The target is a Nocardiopsis protein of peptidase inhibitor family I36, possibly just one domain of it. The site is a patch of strands and loops featuring two adjacent tryptophans, and the binder is an antibody Fv.

Target sequence: MSEVMRAAALTLGSAVLATALTSPPAHAQEPAAVEAAACSFYANSPYKSASKTVAARAGSSGCPNNWSFDVYLESSRWWGWARDSHVRWVGSSSRTLSAGCAGTHDHRLRIIGNNGAWTSGKTSSTVTLTC

Starting design: VH: QVQLVQSGAEVKKPGSSVKVSCKTSGGTFTDYYINWVRQAPGQGPEWMGRVNLNSGATNYAQKFQGRITITADKSTSTAYMELSSLTSEDTAIYYCARAVDDPSGPYLGYWGQGTLVTVSS VL: QSVLTQPPSASGTPGQRVTISCSGSSSNIGDYDVNWYQHLPGTAPKLLMSSENKPASGVPARFSGSKSGTSASLAISGLRSEDEADYYCASEDDSLGSGVFGGGTKLTVL

Numbering is sequential along each chain. At the outset, target loop residues W78 and W79 sit against the junction of the heavy and light chains. The light chain also meets target R77, A102 and H105, while the heavy chain reaches target S76, G80, W81 and R108. All structures and binding effects here come from a prediction model, with nothing measured in a laboratory.

## Heavy-chain Y107G

The CDR-H3 mutation Y107G ranks higher than the starting design and becomes the current lead. The tyrosine lay against target W79, which glycine hardly reaches. Light-chain A90 now contacts target W78, while light-chain Y32 loses its hydrogen bond to the backbone of target A102. Removing a bulky ring may let the tryptophan pair settle better between the chains.

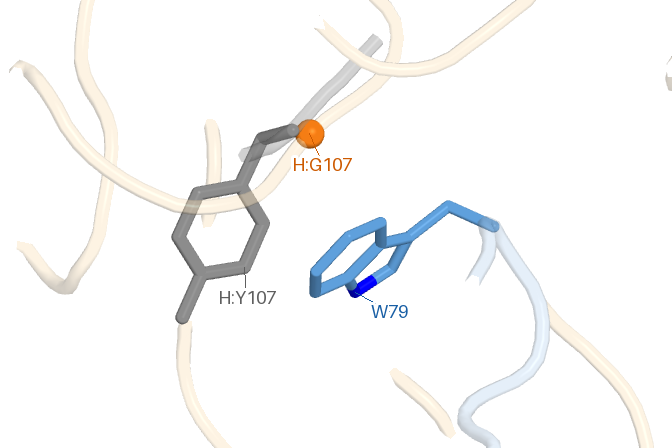
Heavy-chain Y107G beside target W79, with the old side chain in gray, the new one in orange and the target in blue. These views use one predicted model apiece and draw its polar contacts as dashes; some don't hold up in repeat predictions, and the text doesn't count them.

## Light-chain Y32N

With Y32N in CDR-L1, the variant comes out behind in the prediction and is dropped. Tyrosine rested on target A102 and H105, whereas asparagine only grazes H105. The pose shifts, bringing new contacts that include a salt bridge from light-chain D33 to target R77, but losing others at target S76, W78 and A102. Asparagine may be too short to support this edge of the interface.

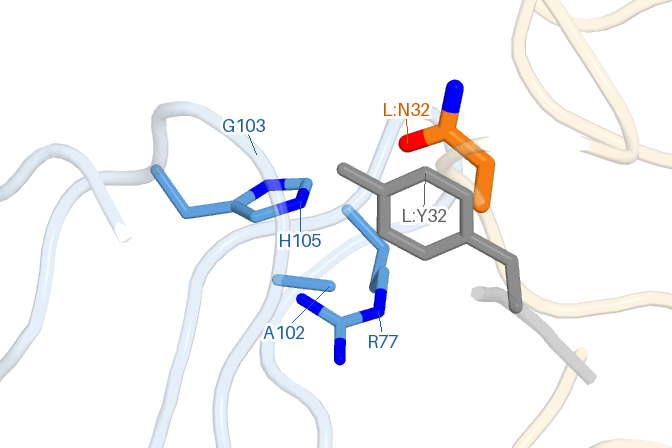
Light-chain Y32N with target R77, A102, G103 and H105.

## Light-chain E92T

E92T, in CDR-L3, ranks far lower than the current lead. Glutamate lay along target W78 and H105 and hydrogen-bonded to the histidine. Threonine instead touches target R77 and bonds to W78, and heavy-chain R50 loses its bond to target S76. New hydrogen bonds elsewhere do not compensate, suggesting that glutamate's reach and charge suit this arginine and histidine corner.

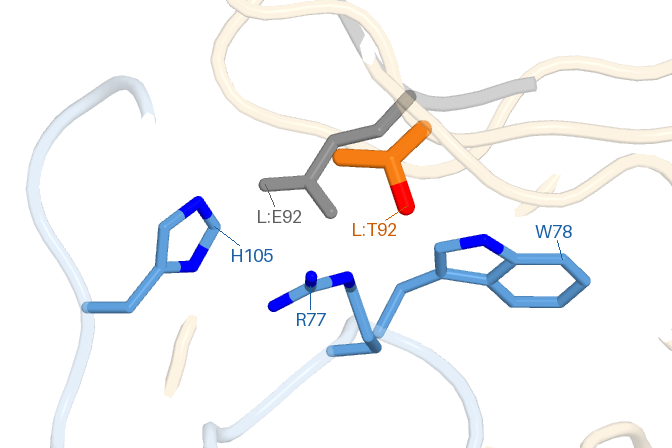
Light-chain E92T among target R77, W78 and H105.

## Heavy-chain D101I/light-chain G99Q

Pairing heavy-chain D101I with light-chain G99Q puts the variant far behind. The original residues made only glancing contact, the CDR-H3 aspartate with target R83 and the CDR-L3 glycine with target W78. The variant cannot be placed reliably on the target, which such light contacts do not explain. Either mutation might disturb the shape of its loop.

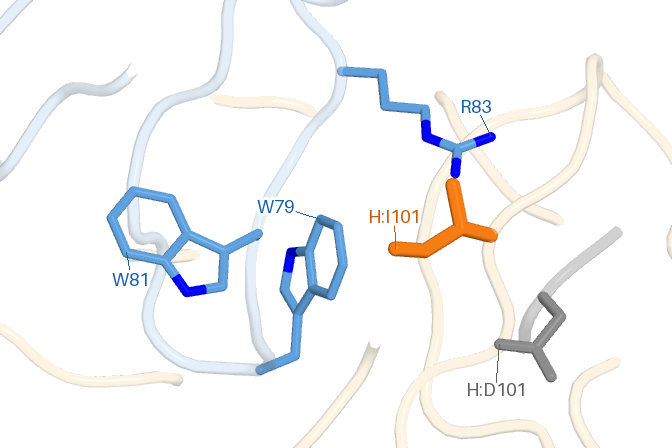
Heavy-chain D101I, laid onto the earlier design's pose, near target W79, W81 and R83.

## Light-chain Y32Q

Y32Q ranks about level with the current lead, so tyrosine stays. Glutamine trades the ring's contacts with target A102 and H105 for a hydrogen bond to the A102 backbone. Light-chain D33 gains a salt bridge to target R77, and light-chain D31 lets go of target A102. Being one carbon longer than asparagine may allow glutamine to keep hold of this target loop.

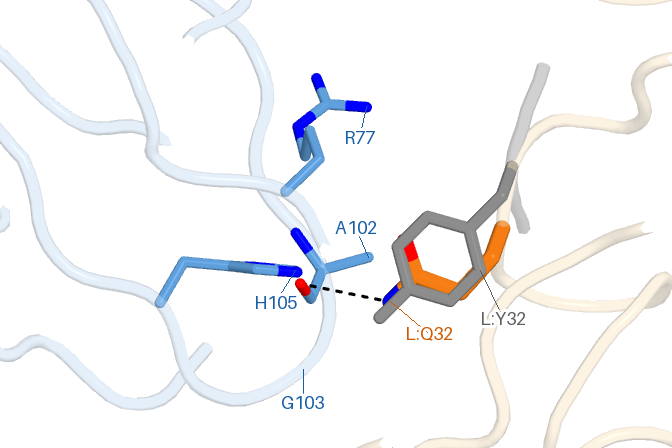
Light-chain Y32Q with target R77, A102, G103 and H105.

## Heavy-chain A99L

At the base of CDR-H3, A99L comes out far behind in the prediction. Alanine sat directly against target W79, and with leucine no dependable binding arrangement emerges. The likely reason is crowding: a space that fits a methyl group and a tryptophan may have no room for three more carbons.

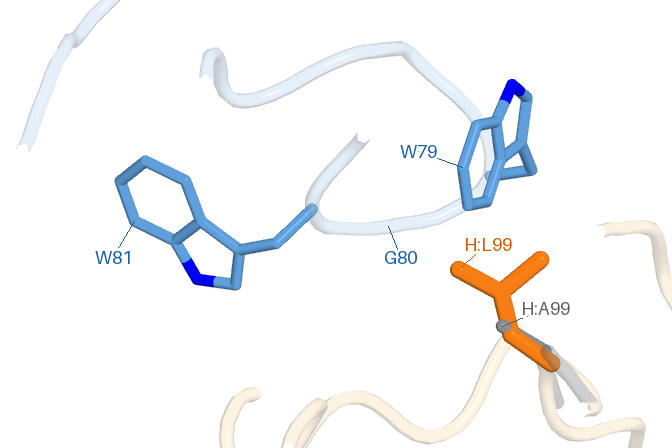
Heavy-chain A99L, laid onto the earlier design's pose, beside target W79, G80 and W81.

## Light-chain S91R/S98P

The CDR-L3 double mutation S91R/S98P ranks far lower. Light-chain S91 made a backbone hydrogen bond to target W78, which light-chain S98 just brushed. Afterwards, the placement of the antibody is uncertain. Arginine could crowd the tryptophan, or proline could distort the loop, but this variant cannot separate the two.

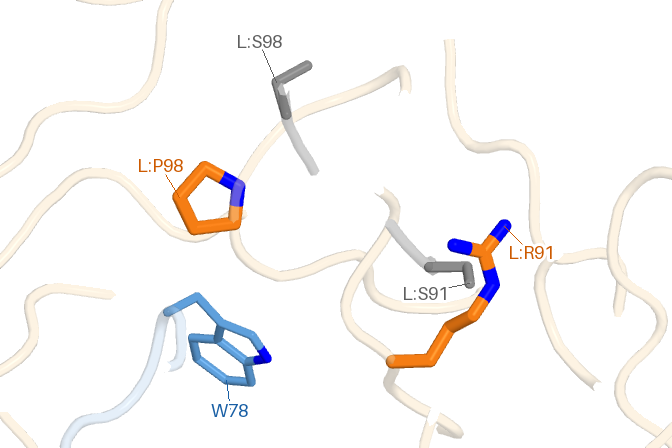
Light-chain S91R/S98P around target W78.

## Heavy-chain P106K

P106K in CDR-H3 leaves the ranking essentially unchanged and is not kept. Lysine preserves proline's contact with target W79 and adds a hydrogen bond to the backbone of target R83. An extra bond need not be a net gain, perhaps because holding a flexible side chain still has its own cost.

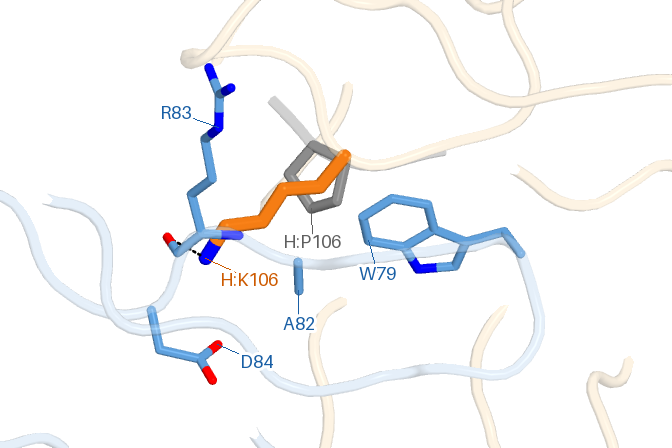
Heavy-chain P106K with target W79, A82, R83 and D84.

## Heavy-chain R50Q

The variant carrying R50Q in CDR-H2 falls far behind the current lead. Arginine hydrogen-bonded to both target S76 and the backbone of target R77. Glutamine bonds to the backbone of target W78 instead, and light-chain Y32 regains its bond to target A102. Arginine's length and multiple donors appear better suited to holding the strand that leads into the tryptophan loop.

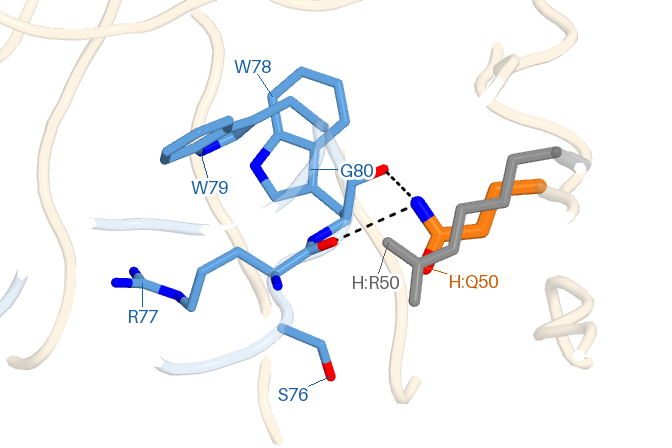
Heavy-chain R50Q along target S76 through G80.

## Heavy-chain Y33F

Y33F, in CDR-H1, comes out ahead in the prediction and joins the current lead. Tyrosine lay against target W81, while phenylalanine covers both G80 and W81. Light-chain Y32 also recovers its hydrogen bond to the target A102 backbone. Without its hydroxyl, the ring may sit closer to the flat surface that the target glycine offers, at least in this design.

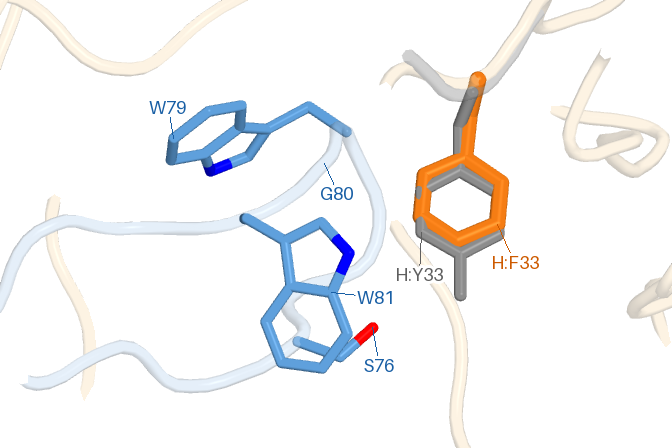
Heavy-chain Y33F near target S76, W79, G80 and W81.

## Heavy-chain A57K/P106G

Together, A57K/P106G rank higher, and both are carried forward. In CDR-H2, alanine had no consistent contact, whereas lysine forms a salt bridge with target D106. In CDR-H3, glycine gives up most of proline's contact with target W79. The new charge pair is an appealing explanation, but a more flexible loop could also help, and neither mutation is tested alone.

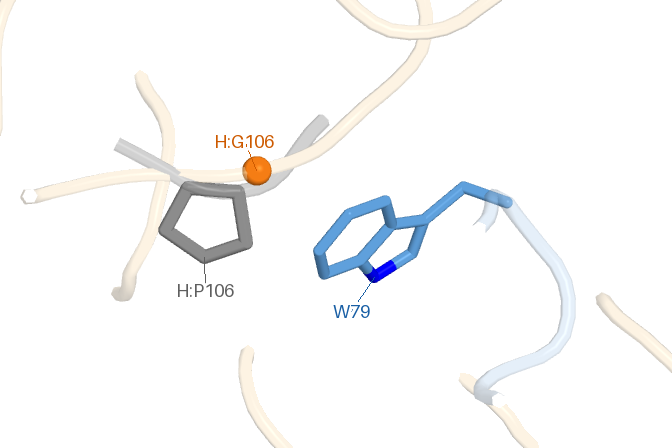
Heavy-chain P106G beside target W79.

## Heavy-chain R50D/L108A

R50D/L108A ranks far lower than the current lead. Heavy-chain R50 bonded to target S76 and the backbones of R77 and W78, while aspartate merely skims W78. In CDR-H3, leucine touched both loop tryptophans, but alanine reaches only target W78. Heavy-chain N35 also loses its bond to the target W79 backbone. The result echoes R50Q, though the smaller hydrophobic side chain may share the blame.

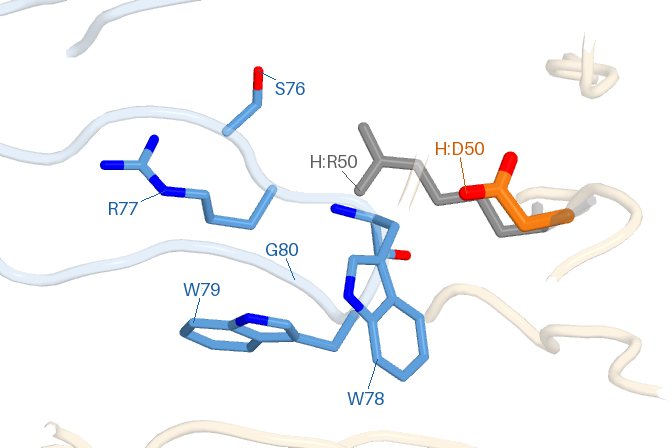
Heavy-chain R50D along target S76 through G80.

## Heavy-chain S104E

The prediction shows no real change for S104E, and the current lead stands. Neither serine nor glutamate makes lasting contact with the target from this CDR-H3 position. A negative charge seems to add little without a partner, even on an arginine-rich site.

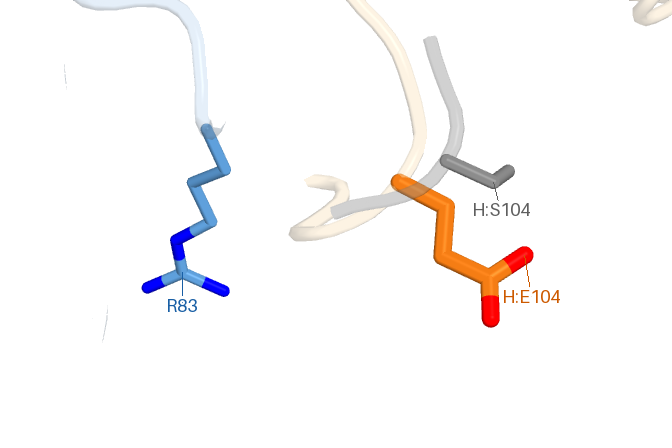
Heavy-chain S104E with target R83.

## Light-chain S98H

S98H in CDR-L3 roughly ties with the current lead and is left out. Histidine, like serine, only brushes target W78, and the backbone hydrogen bond from light-chain S91 to that tryptophan disappears at no evident cost. Position 98 apparently tolerates a larger residue, although that says little about proline.

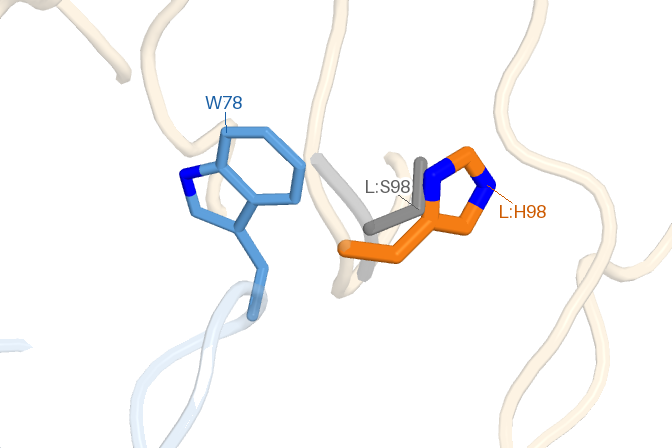
Light-chain S98H beside target W78.

## Light-chain S91L/E92L

With S91L/E92L, the variant comes out far behind in the prediction. Both original CDR-L3 residues hydrogen-bonded to target W78, and the glutamate also bonded to target H105. The leucine pair yields no trustworthy pose. Lost polar contacts, as with E92T, or extra bulk at light-chain position 91 could be responsible. A nearby tryptophan does not guarantee that hydrophobic residues will fit.

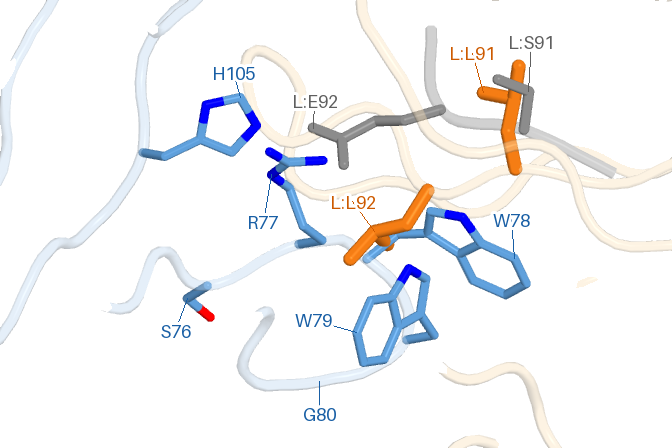
Light-chain S91L/E92L, laid onto the earlier design's pose, with target S76 through G80 and H105.

## Heavy-chain F29S/N52Y

F29S/N52Y ranks higher and becomes the current lead. Position 29 in CDR-H1 has no stable target contact before or after. In CDR-H2, asparagine scarcely reached target W81, whereas tyrosine hydrogen-bonds to target R108. Heavy-chain D31 gains a salt bridge with target R110, while heavy-chain N35 loses its bond to the target W79 backbone. Better engagement of the two arginines plausibly explains the gain, but the credit belongs to the mutations as a pair.

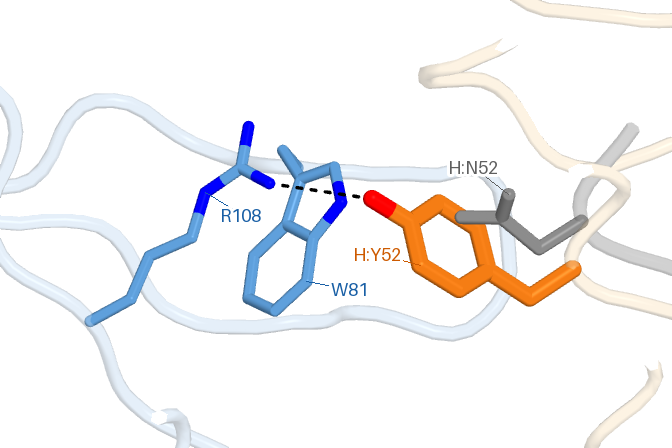
Heavy-chain N52Y with target W81 and R108.

## Heavy-chain F33Y

Restoring tyrosine with F33Y makes little difference to the ranking, so phenylalanine remains. Both rings now cover target G80 and W81, and the hydroxyl adds a hydrogen bond to target S76. Phenylalanine's earlier advantage therefore seems to depend on its surroundings, with the seating of the ring perhaps mattering more than the hydroxyl.

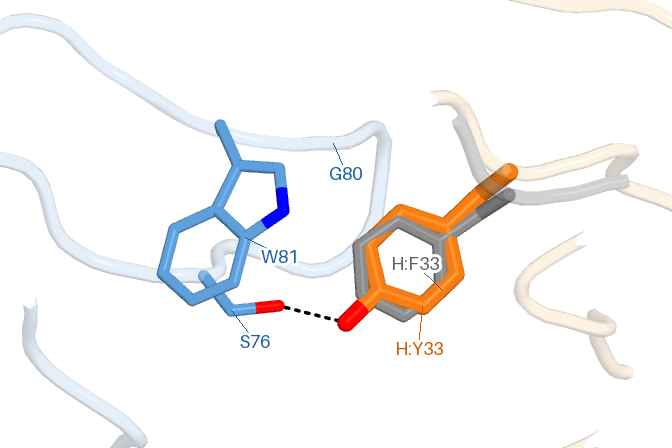
Heavy-chain F33Y near target S76, G80 and W81.

## What this target wants

The best design overall carries heavy-chain F29S/Y33F/N52Y/A57K/P106G/Y107G and an unchanged light chain. It ranks far higher than the start, and its interface is predicted with confidence.

Final design: VH: QVQLVQSGAEVKKPGSSVKVSCKTSGGTSTDYFINWVRQAPGQGPEWMGRVYLNSGKTNYAQKFQGRITITADKSTSTAYMELSSLTSEDTAIYYCARAVDDPSGGGLGYWGQGTLVTVSS VL: QSVLTQPPSASGTPGQRVTISCSGSSSNIGDYDVNWYQHLPGTAPKLLMSSENKPASGVPARFSGSKSGTSASLAISGLRSEDEADYYCASEDDSLGSGVFGGGTKLTVL

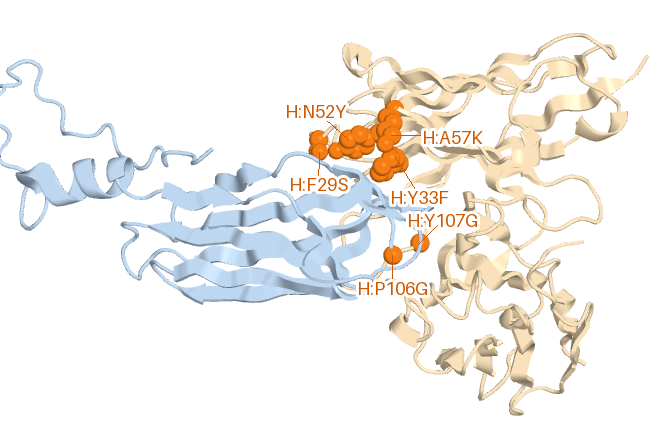
The final complex, with the target in pale blue, the binder in pale orange and side chains that differ from the start as orange spheres.

The predictions favor a close-fitting pocket for target W78 and W79, lined by heavy-chain W47, A99 and L108 and light-chain A90 and F101. Small residues do well beside target W79: alanine is preferred to leucine at heavy-chain 99, and glycine to tyrosine at heavy-chain 107.

Around the pocket, they favor long polar side chains, with heavy-chain R50 bonding to target S76 and the adjoining backbone, and light-chain E92 bonding to target H105. Heavy-chain 33 suits an aromatic ring over target G80 and W81, while light-chain 32 accepts tyrosine or glutamine at target A102. Farther out, the best design matches target D106 with heavy-chain K57, target R108 with heavy-chain Y52, and both R108 and R110 with heavy-chain D31, although none of these contributions is isolated.

The predictions argue against replacing heavy-chain R50 or light-chain E92, enlarging heavy-chain A99, or shortening light-chain Y32 to asparagine. Bulky residues at light-chain 91 and the heavy-chain D101I/light-chain G99Q combination also look best avoided, though that evidence comes only from paired mutations.